Designing a minibinder against an Actinomycetes DUF501 protein

A methionine on one helix of the target offers a flexible, greasy side chain for a binder to lean on, with both nonpolar and charged residues nearby. The target is a DUF501 domain-containing protein from Actinomycetes, and the binder is a 67-residue minibinder with two helices. All structures here are predicted, and every change in binding is a computational model's judgment of them, not a measurement.

Target sequence: MRAPLTLIMFRNKVPTRIRGVSKSDVDALTRQLGRAPRGVMAVILRCACHAPAVIKTAPRLPDGQPFPTLYYLTLPRAVAVFSQLESEGFMRTMNDELDNNASLRKQYMEAHLSYISLRNDVRIVPEIANVSVGGMPYRVKCLHALVAHALVTGANPVGNMALSAVNWSLRYCDC

Starting binder: NKKKKFIIVIVEYMIKVLLEMIIELLLKIEKKKKKGKGATKKEIKELKELIKDYIKNSKKLKRVKAQ

Predicted structure:
Amino acid sequence: MRAPLTLIMFRNKVPTRIRGVSKSDVDALTRQLGRAPRGVMAVILRCACHAPAVIKTAPRLPDGQPFPTLYYLTLPRAVAVFSQLESEGFMRTMNDELDNNASLRKQYMEAHLSYISLRNDVRIVPEIANVSVGGMPYRVKCLHALVAHALVTGANPVGNMALSAVNWSLRYCDC
Amino acid sequence: NKKKKFIIVIVEYMIKVLLEMIIELLLKIEKKKKKGKGATKKEIKELKELIKDYIKNSKKLKRVKAQ
């Protein structure tokens, strides 16, 4: 599986009504991604300036490739903030804490299972039946994916910790 | 030191979450008791583990802040 930042998003092959995806959202996403968005089902969260921040994506790409990502962080300022947090060693510290904290491992497993359940509500894709994102349930490999999950659901402990570690939120636009 | 700051954020978050889980489990047990049921062996074991982890993280926070 590719990291969410490197994946090409596509609409699933089964006809699905696009909800919450206007022409202006498509244009904004094209600017944010540097390419036409594909596989976008909805804009779930927005910056205070109304720019898309988190989108919901289809579990299977139009070319048939499984796509494990359900929630994708698109807001450029947010992507930059969490890339910076990764470069500062936050993921290494979190992986050490996972090794040493049974309650965190339990909550992270629950987040992993919840993510798969939410994606299966859209479409069951057998090739990714036991796979979620971001290194769940055993490692922290991509803060952007875990933060997107936390922003939408509140149920990702690593995403929540990453949000607590930065001076950024959707409440105030600094785009 | 960025690592120290990250550890503090992580441990403070874990303390908050563990406390919330302890409270929620106690409220669940209280609701069951009003229906004439008691806490299960599994629930008591879980409560003990949560309290142990809460104490462990509280001690870790004090150690890290004292560095």
């Amino acid at each position: 599986m590719r990291a969410p930042l490197t994946l090409i998003m596509f609409r699933n092959k089964v006809p699905t009504r696009i909800r919450g995806v206007s022409k202006s959202d498509v244009d904004a996403l094209t600017r944010q991604l540097g390419r036409a968005p594909r596989g976008v089902m909805a804009v779930i969260l927005r910056c205070a300036c109304h720019a898309p921040a988190v989108i919901k994506t289809a579990p299977r790409l139009p070319d048939g490739q499984p796509f494990p990502t359900l929630y994708y962080l698109t807001l450029p300022r947010a992507v930059a903030v969490f890339s910076q947090l990764e470069s500062e060693g936050f993921m290494r510290t979190m992986n050490d804490e996972l090794d040493n904290n049974a309650s965190l491992r339990k909550q992270y497993m629950e987040a992993h299972l919840s993510y798969i359940s939410l994606r299966n509500d859209v479409r069951i894709v057998p090739e990714i039946a036991n796979v979620s994102v971001g290194g769940m349930p055993y490692r922290v490999k991509c803060l952007h994916a875990l933060v997107a999950h936390a922003l939408v659901t509140g149920a990702n402990p690593v995403g929540n910790m990453a949000l607590s570690a930065v001076n950024w939120s959707l409440r105030y636009c600094d785009c | 030191n960025k690592k120290k700051k990250f550890i503090i954020v992580i441990v403070e978050y874990m303390i908050k979450v563990l406390l919330e889980m302890i409270i929620e489990l106690l409220l669940k047990i209280e609701k069951k008791k009003k229906k004439g049921k008691g806490a299960t062996k599994k629930e008591i074991k879980e409560l003990k583990e949560l309290i142990k982890d809460y104490i462990k993280n509280s001690k870790k926070l004090k150690r890290v802040k004292a560095q």

That methionine is target M161, and I10, Y13 and M14 of the binder's first helix all rest against it. On the same helix, binder F6 lies along the target stretch from L85 to T93, V9 meets target S164 and A165, and K2 pairs with target E88. From the second helix, binder K60 forms a salt bridge with target E97. Every swap below is in the binder, and each design is made from and compared with the incumbent, the best design so far.

The first design combines I10V and Y13F, and predicted affinity falls. The shorter valine keeps target M94, E97 and M161 but no longer reaches F90 or T93. Phenylalanine lacks tyrosine's hydroxyl, so the hydrogen bond to target N160 goes, along with the contact to P157. Either loss could matter, and the starting binder remains the incumbent.

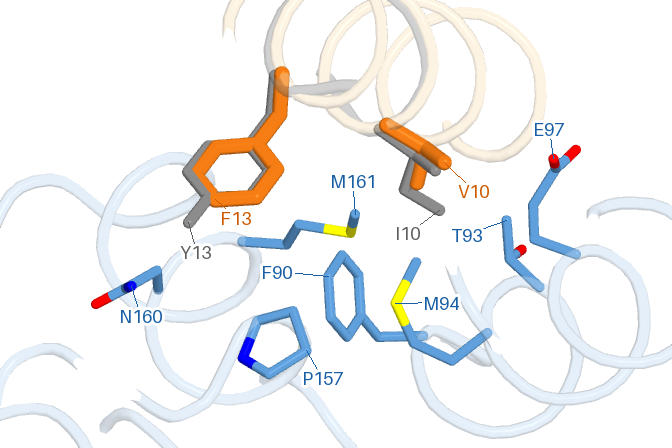
I10V and Y13F, with old side chains in gray, new ones in orange, and target residues including F90, N160 and M161 in blue. Here and below, any dashes link polar atoms that lie close in one sampled model; only those that persist from model to model count as bonds in the text.

With I7G and I10K, predicted binding is greatly reduced. The model finds no reliable placement for this binder, so only the old contacts can guide us. Lysine puts a charge where isoleucine sits among target F90, M94 and M161. Binder I7 only grazes target T93, but glycine there may weaken the helix.

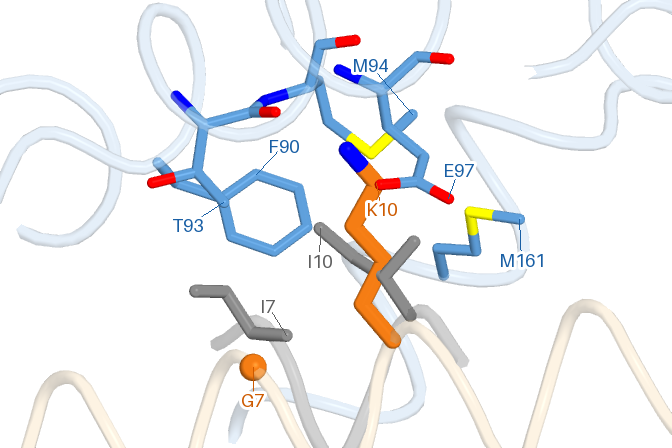
I10K and I7G, laid onto the incumbent's pose beside target F90, T93, M94, E97 and M161.

Next come F6Y, K31E and D53G, which leave predicted binding essentially unchanged. Tyrosine gains a hydrogen bond to target E88 and a contact with A165 while giving up G89 and T93, possibly an even trade. Binder position 31 has no lasting target contact, and D53 has only a faint touch on target S103 to lose. A tie does not displace the incumbent, so these swaps are dropped.

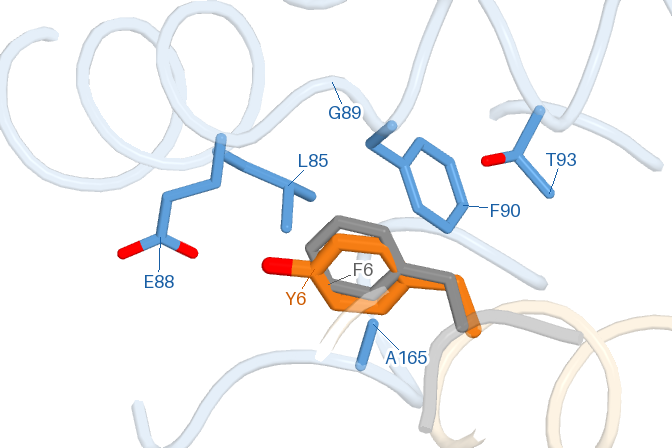
F6Y with target L85, E88, G89, F90, T93 and A165.

Pairing M14T with E46W holds predicted affinity about level. Binder M14 lies against target S103, L104 and M161, whereas the small threonine merely brushes N101 and M161. Binder I10 also loses target F90, and position 46 stays at the fringe of target K106. The methionine's packing appears dispensable in this setting.

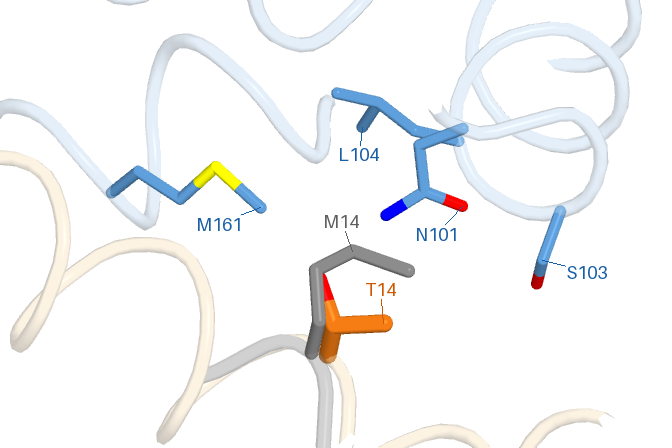
M14T near target N101, S103, L104 and M161.

I10V returns alongside L18K, and predicted binding is about the same. Valine again loses target F90 and T93, and binder M14 slips off target M161. In exchange, binder K18 hydrogen-bonds to target S103, K5 bonds to the backbone of target A165, and V9 reaches target M161. This casts suspicion on Y13F in the first design, although the new contacts here could be hiding a cost of valine.

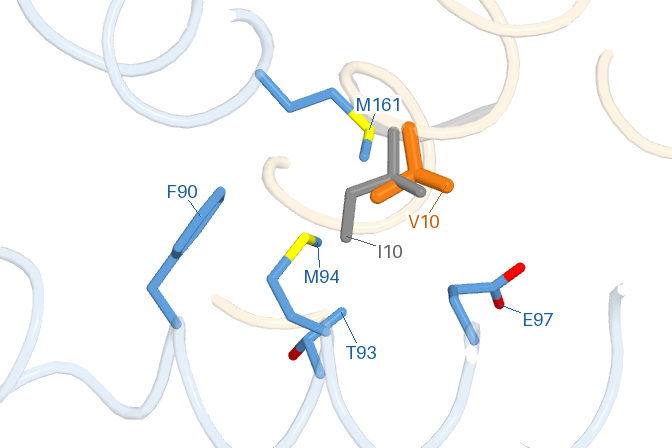
I10V among target F90, T93, M94, E97 and M161.

The design with E46K and D53P shows no real change in predicted affinity. Position 46 loses its marginal contact with target K106, and proline skims target S103 much as aspartate does. Elsewhere, binder N57 gains a hydrogen bond to target N101 while I10 loses target F90. Proline usually strains a helix, yet no net penalty appears.

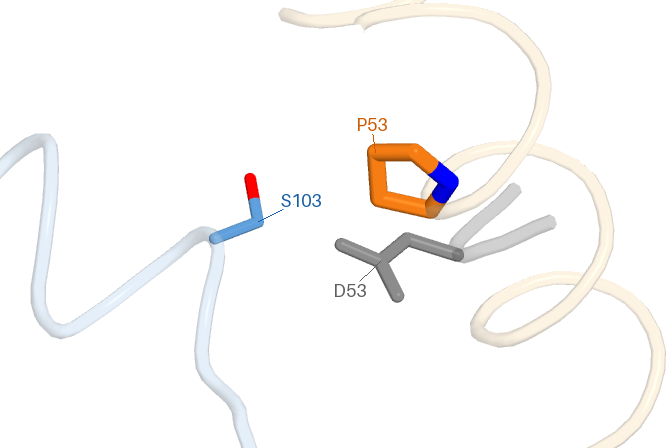
D53P beside target S103.

V9I and K60R together are predicted to improve binding greatly. Isoleucine keeps valine's contacts with target S164 and A165, and with its extra carbon it also reaches M161. Arginine preserves the salt bridge to target E97. The gain comes even though binder I10 loses target F90 and T93 and binder M14 loses target M161. A snugger fit at position 9 is a plausible cause, but neither swap is tested alone. This design becomes the incumbent.

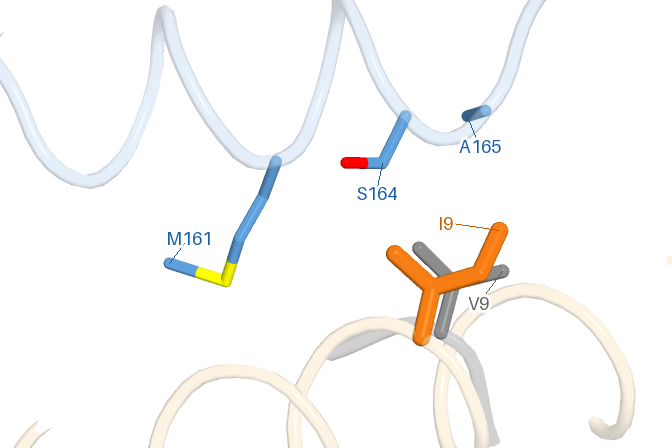
V9I with target M161, S164 and A165.

When K2M and I10K are introduced, predicted affinity falls steeply. No trustworthy complex emerges. Methionine cannot keep the salt bridge from binder K2 to target E88, and lysine again replaces a nonpolar side chain lying against target M94 and M161. Both designs containing I10K fare badly, which suggests that this spot tolerates charge poorly, even with target E97 nearby.

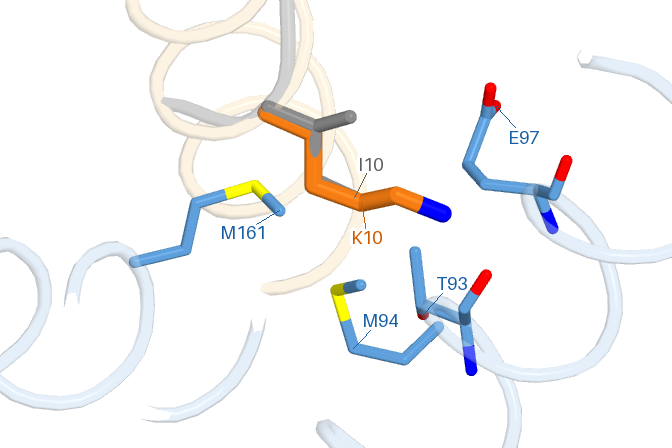
I10K, overlaid on the incumbent's pose, with target T93, M94, E97 and M161.

The next design carries F6W and M21S, and predicted affinity rises. Tryptophan meets the same target residues as phenylalanine: L85, E88, G89, F90 and T93. Its broader ring may cover them more fully, especially where the glycine leaves room. Binder position 21 has no stable target contact before or after, though an indirect effect is possible. Both swaps are carried forward.

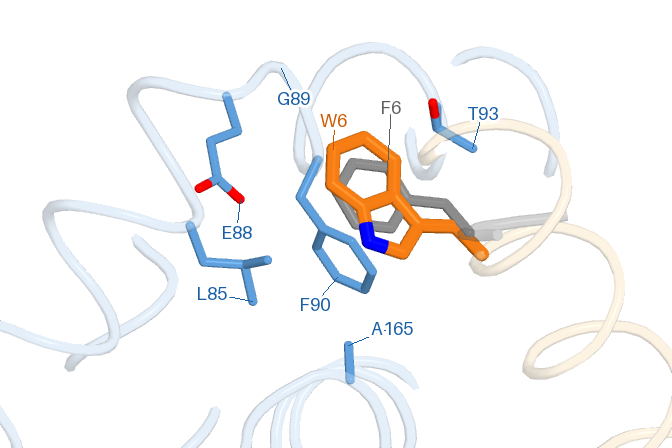
F6W with target L85, E88, G89, F90, T93 and A165.

With K5R, V17T and K65L, predicted binding is improved. Threonine is about the size of valine but has a hydroxyl, and a glancing contact with target Q107 becomes a hydrogen bond. Binder D53 also gains a hydrogen bond to target S103. Position 5 shifts its light touch from target A165 to S164, while position 65 stays off the interface. The added polar contacts may explain the gain, and all three swaps join the incumbent.

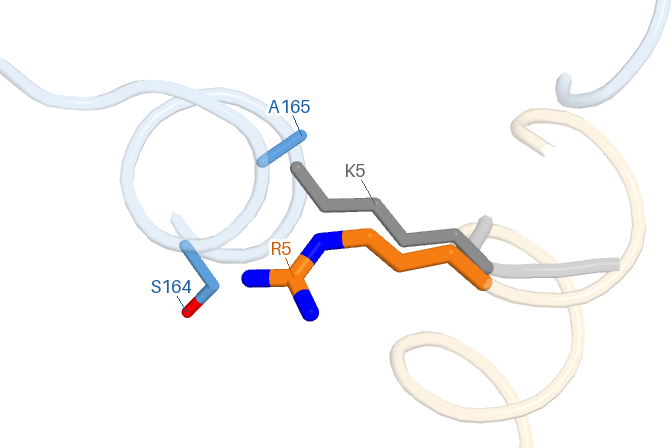
K5R near target S164 and A165.

Combining K2N, I10Y and Y13S is predicted to impair binding severely. The model cannot settle on a bound arrangement. Asparagine removes the charge that pairs with target E88, tyrosine may be too bulky beside target M94 and M161, and serine is probably too small to replace the ring lying on target P157, N160 and M161. The damage cannot be assigned to any one swap.

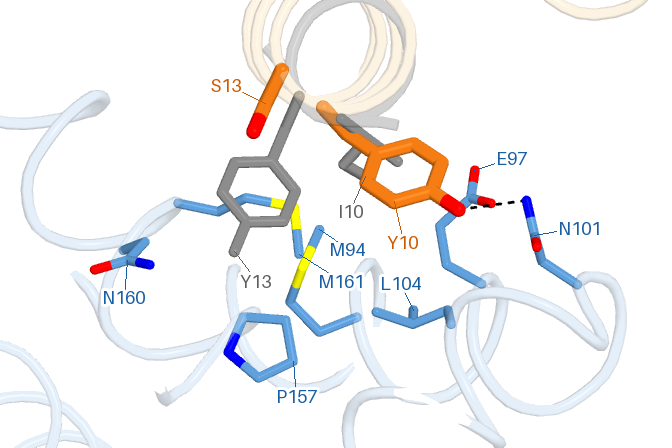
I10Y and Y13S, superimposed on the incumbent's pose, with target residues including M94, E97, P157, N160 and M161.

After K42E and K62E, predicted binding is effectively unchanged. Both swaps reverse a charge on the binder's second helix, but neither position engages the target consistently with either side chain. That probably explains the indifference, and the incumbent stands.

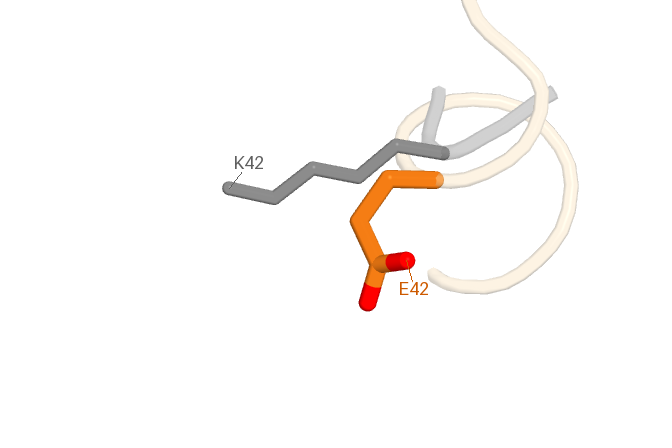
K42E, with no target residue close enough to be drawn.

Swapping in V11L and D53G makes predicted affinity rise. Leucine just reaches target E97, and glycine gives up the hydrogen bond to target S103. The new packing appears elsewhere: binder M14 settles against target Q107 and M161, and binder L18 against target S103. The helices may be seating a little differently. D53G also appears in an earlier tie, so its own contribution is uncertain. Both swaps are kept.

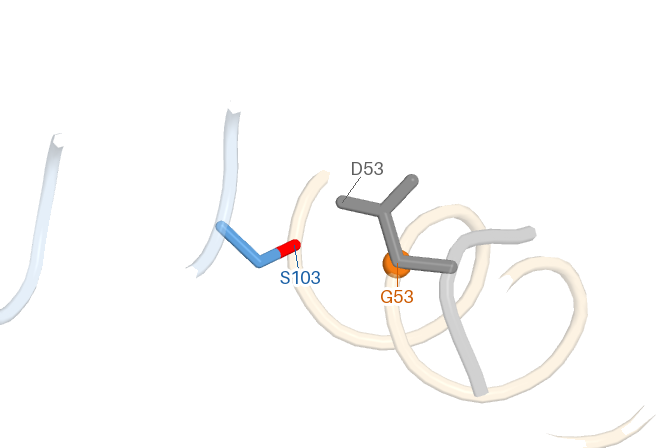
D53G beside target S103.

K45A with R60H leaves predicted affinity about where it is. Binder position 45 makes no regular contact in either form. Histidine, shorter than arginine and mostly uncharged, loses the salt bridge and retains only a slight contact with target E97. The bridge therefore seems to contribute little here, and the incumbent is retained.

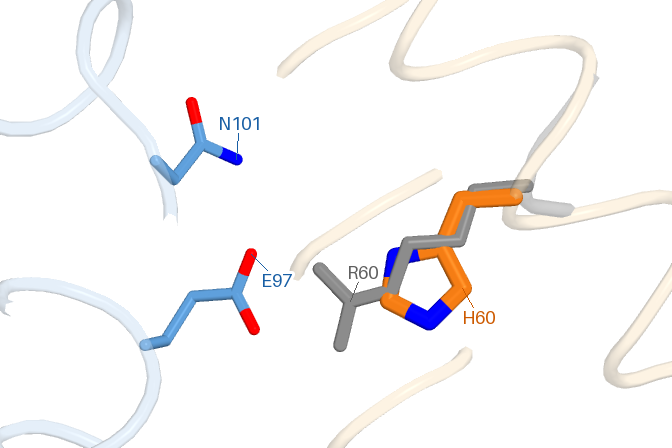
R60H near target E97 and N101.

For the design with I9Y and I10L, predicted binding is sharply reduced. Tyrosine keeps target S164 and A165 but loses M161, while leucine exchanges target M94 for L104. The binder shifts on the target, its M14 leaves target M161, and its R5 loses a hydrogen bond that the incumbent makes to the backbone of target A165. A large ring at position 9, different branching at position 10, or both may push the helix out of its seat.

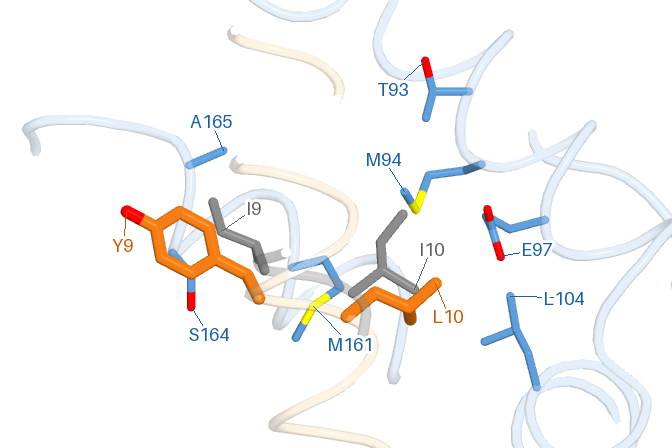
I10L and I9Y among target residues including M94, L104, M161, S164 and A165.

The best design overall is the one that adds V11L and D53G to the earlier V9I, K60R, F6W, M21S, K5R, V17T and K65L. Its predicted binding is greatly improved over the start, and its interface is modelled with confidence.

Final binder: NKKKRWIIIILEYMIKTLLESIIELLLKIEKKKKKGKGATKKEIKELKELIKGYIKNSKRLKRVLAQ

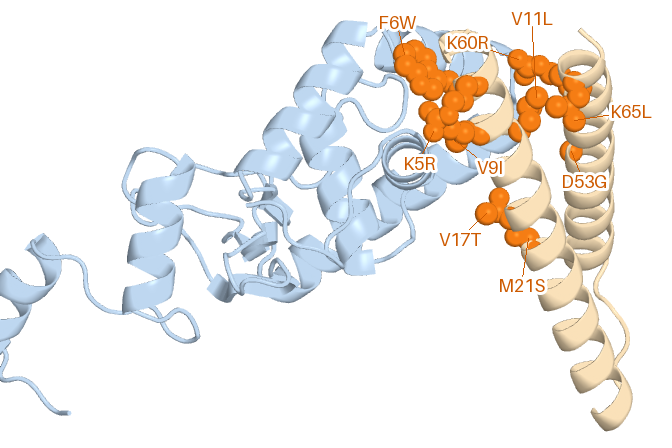
The whole final complex, with the target in pale blue, the binder in pale orange, and side chains that differ from the start as orange spheres.

For this target, the predictions favor a helix that surrounds target M161 with well-fitted hydrophobic side chains. Binder positions 6, 9, 10 and 13 appear to carry the interface. The favored set is a broad tryptophan ring at 6 over target G89 and F90, isoleucines at 9 and 10, and a tyrosine at 13 that can hydrogen-bond to target N160. Valine at 10 is tolerated in one combination. At the rim, the favored design has threonine at 17 bonding to target Q107 and arginine at 5 bonding to the backbone of target A165. Since swaps always arrive in groups, each individual preference is an inference.

The predictions are more forgiving at binder position 14, at the salt bridge from position 60, and toward charge changes away from the interface. They disfavor designs that put lysine at 10, crowd 9 or 10 with an aromatic ring, or give up the tyrosine at 13.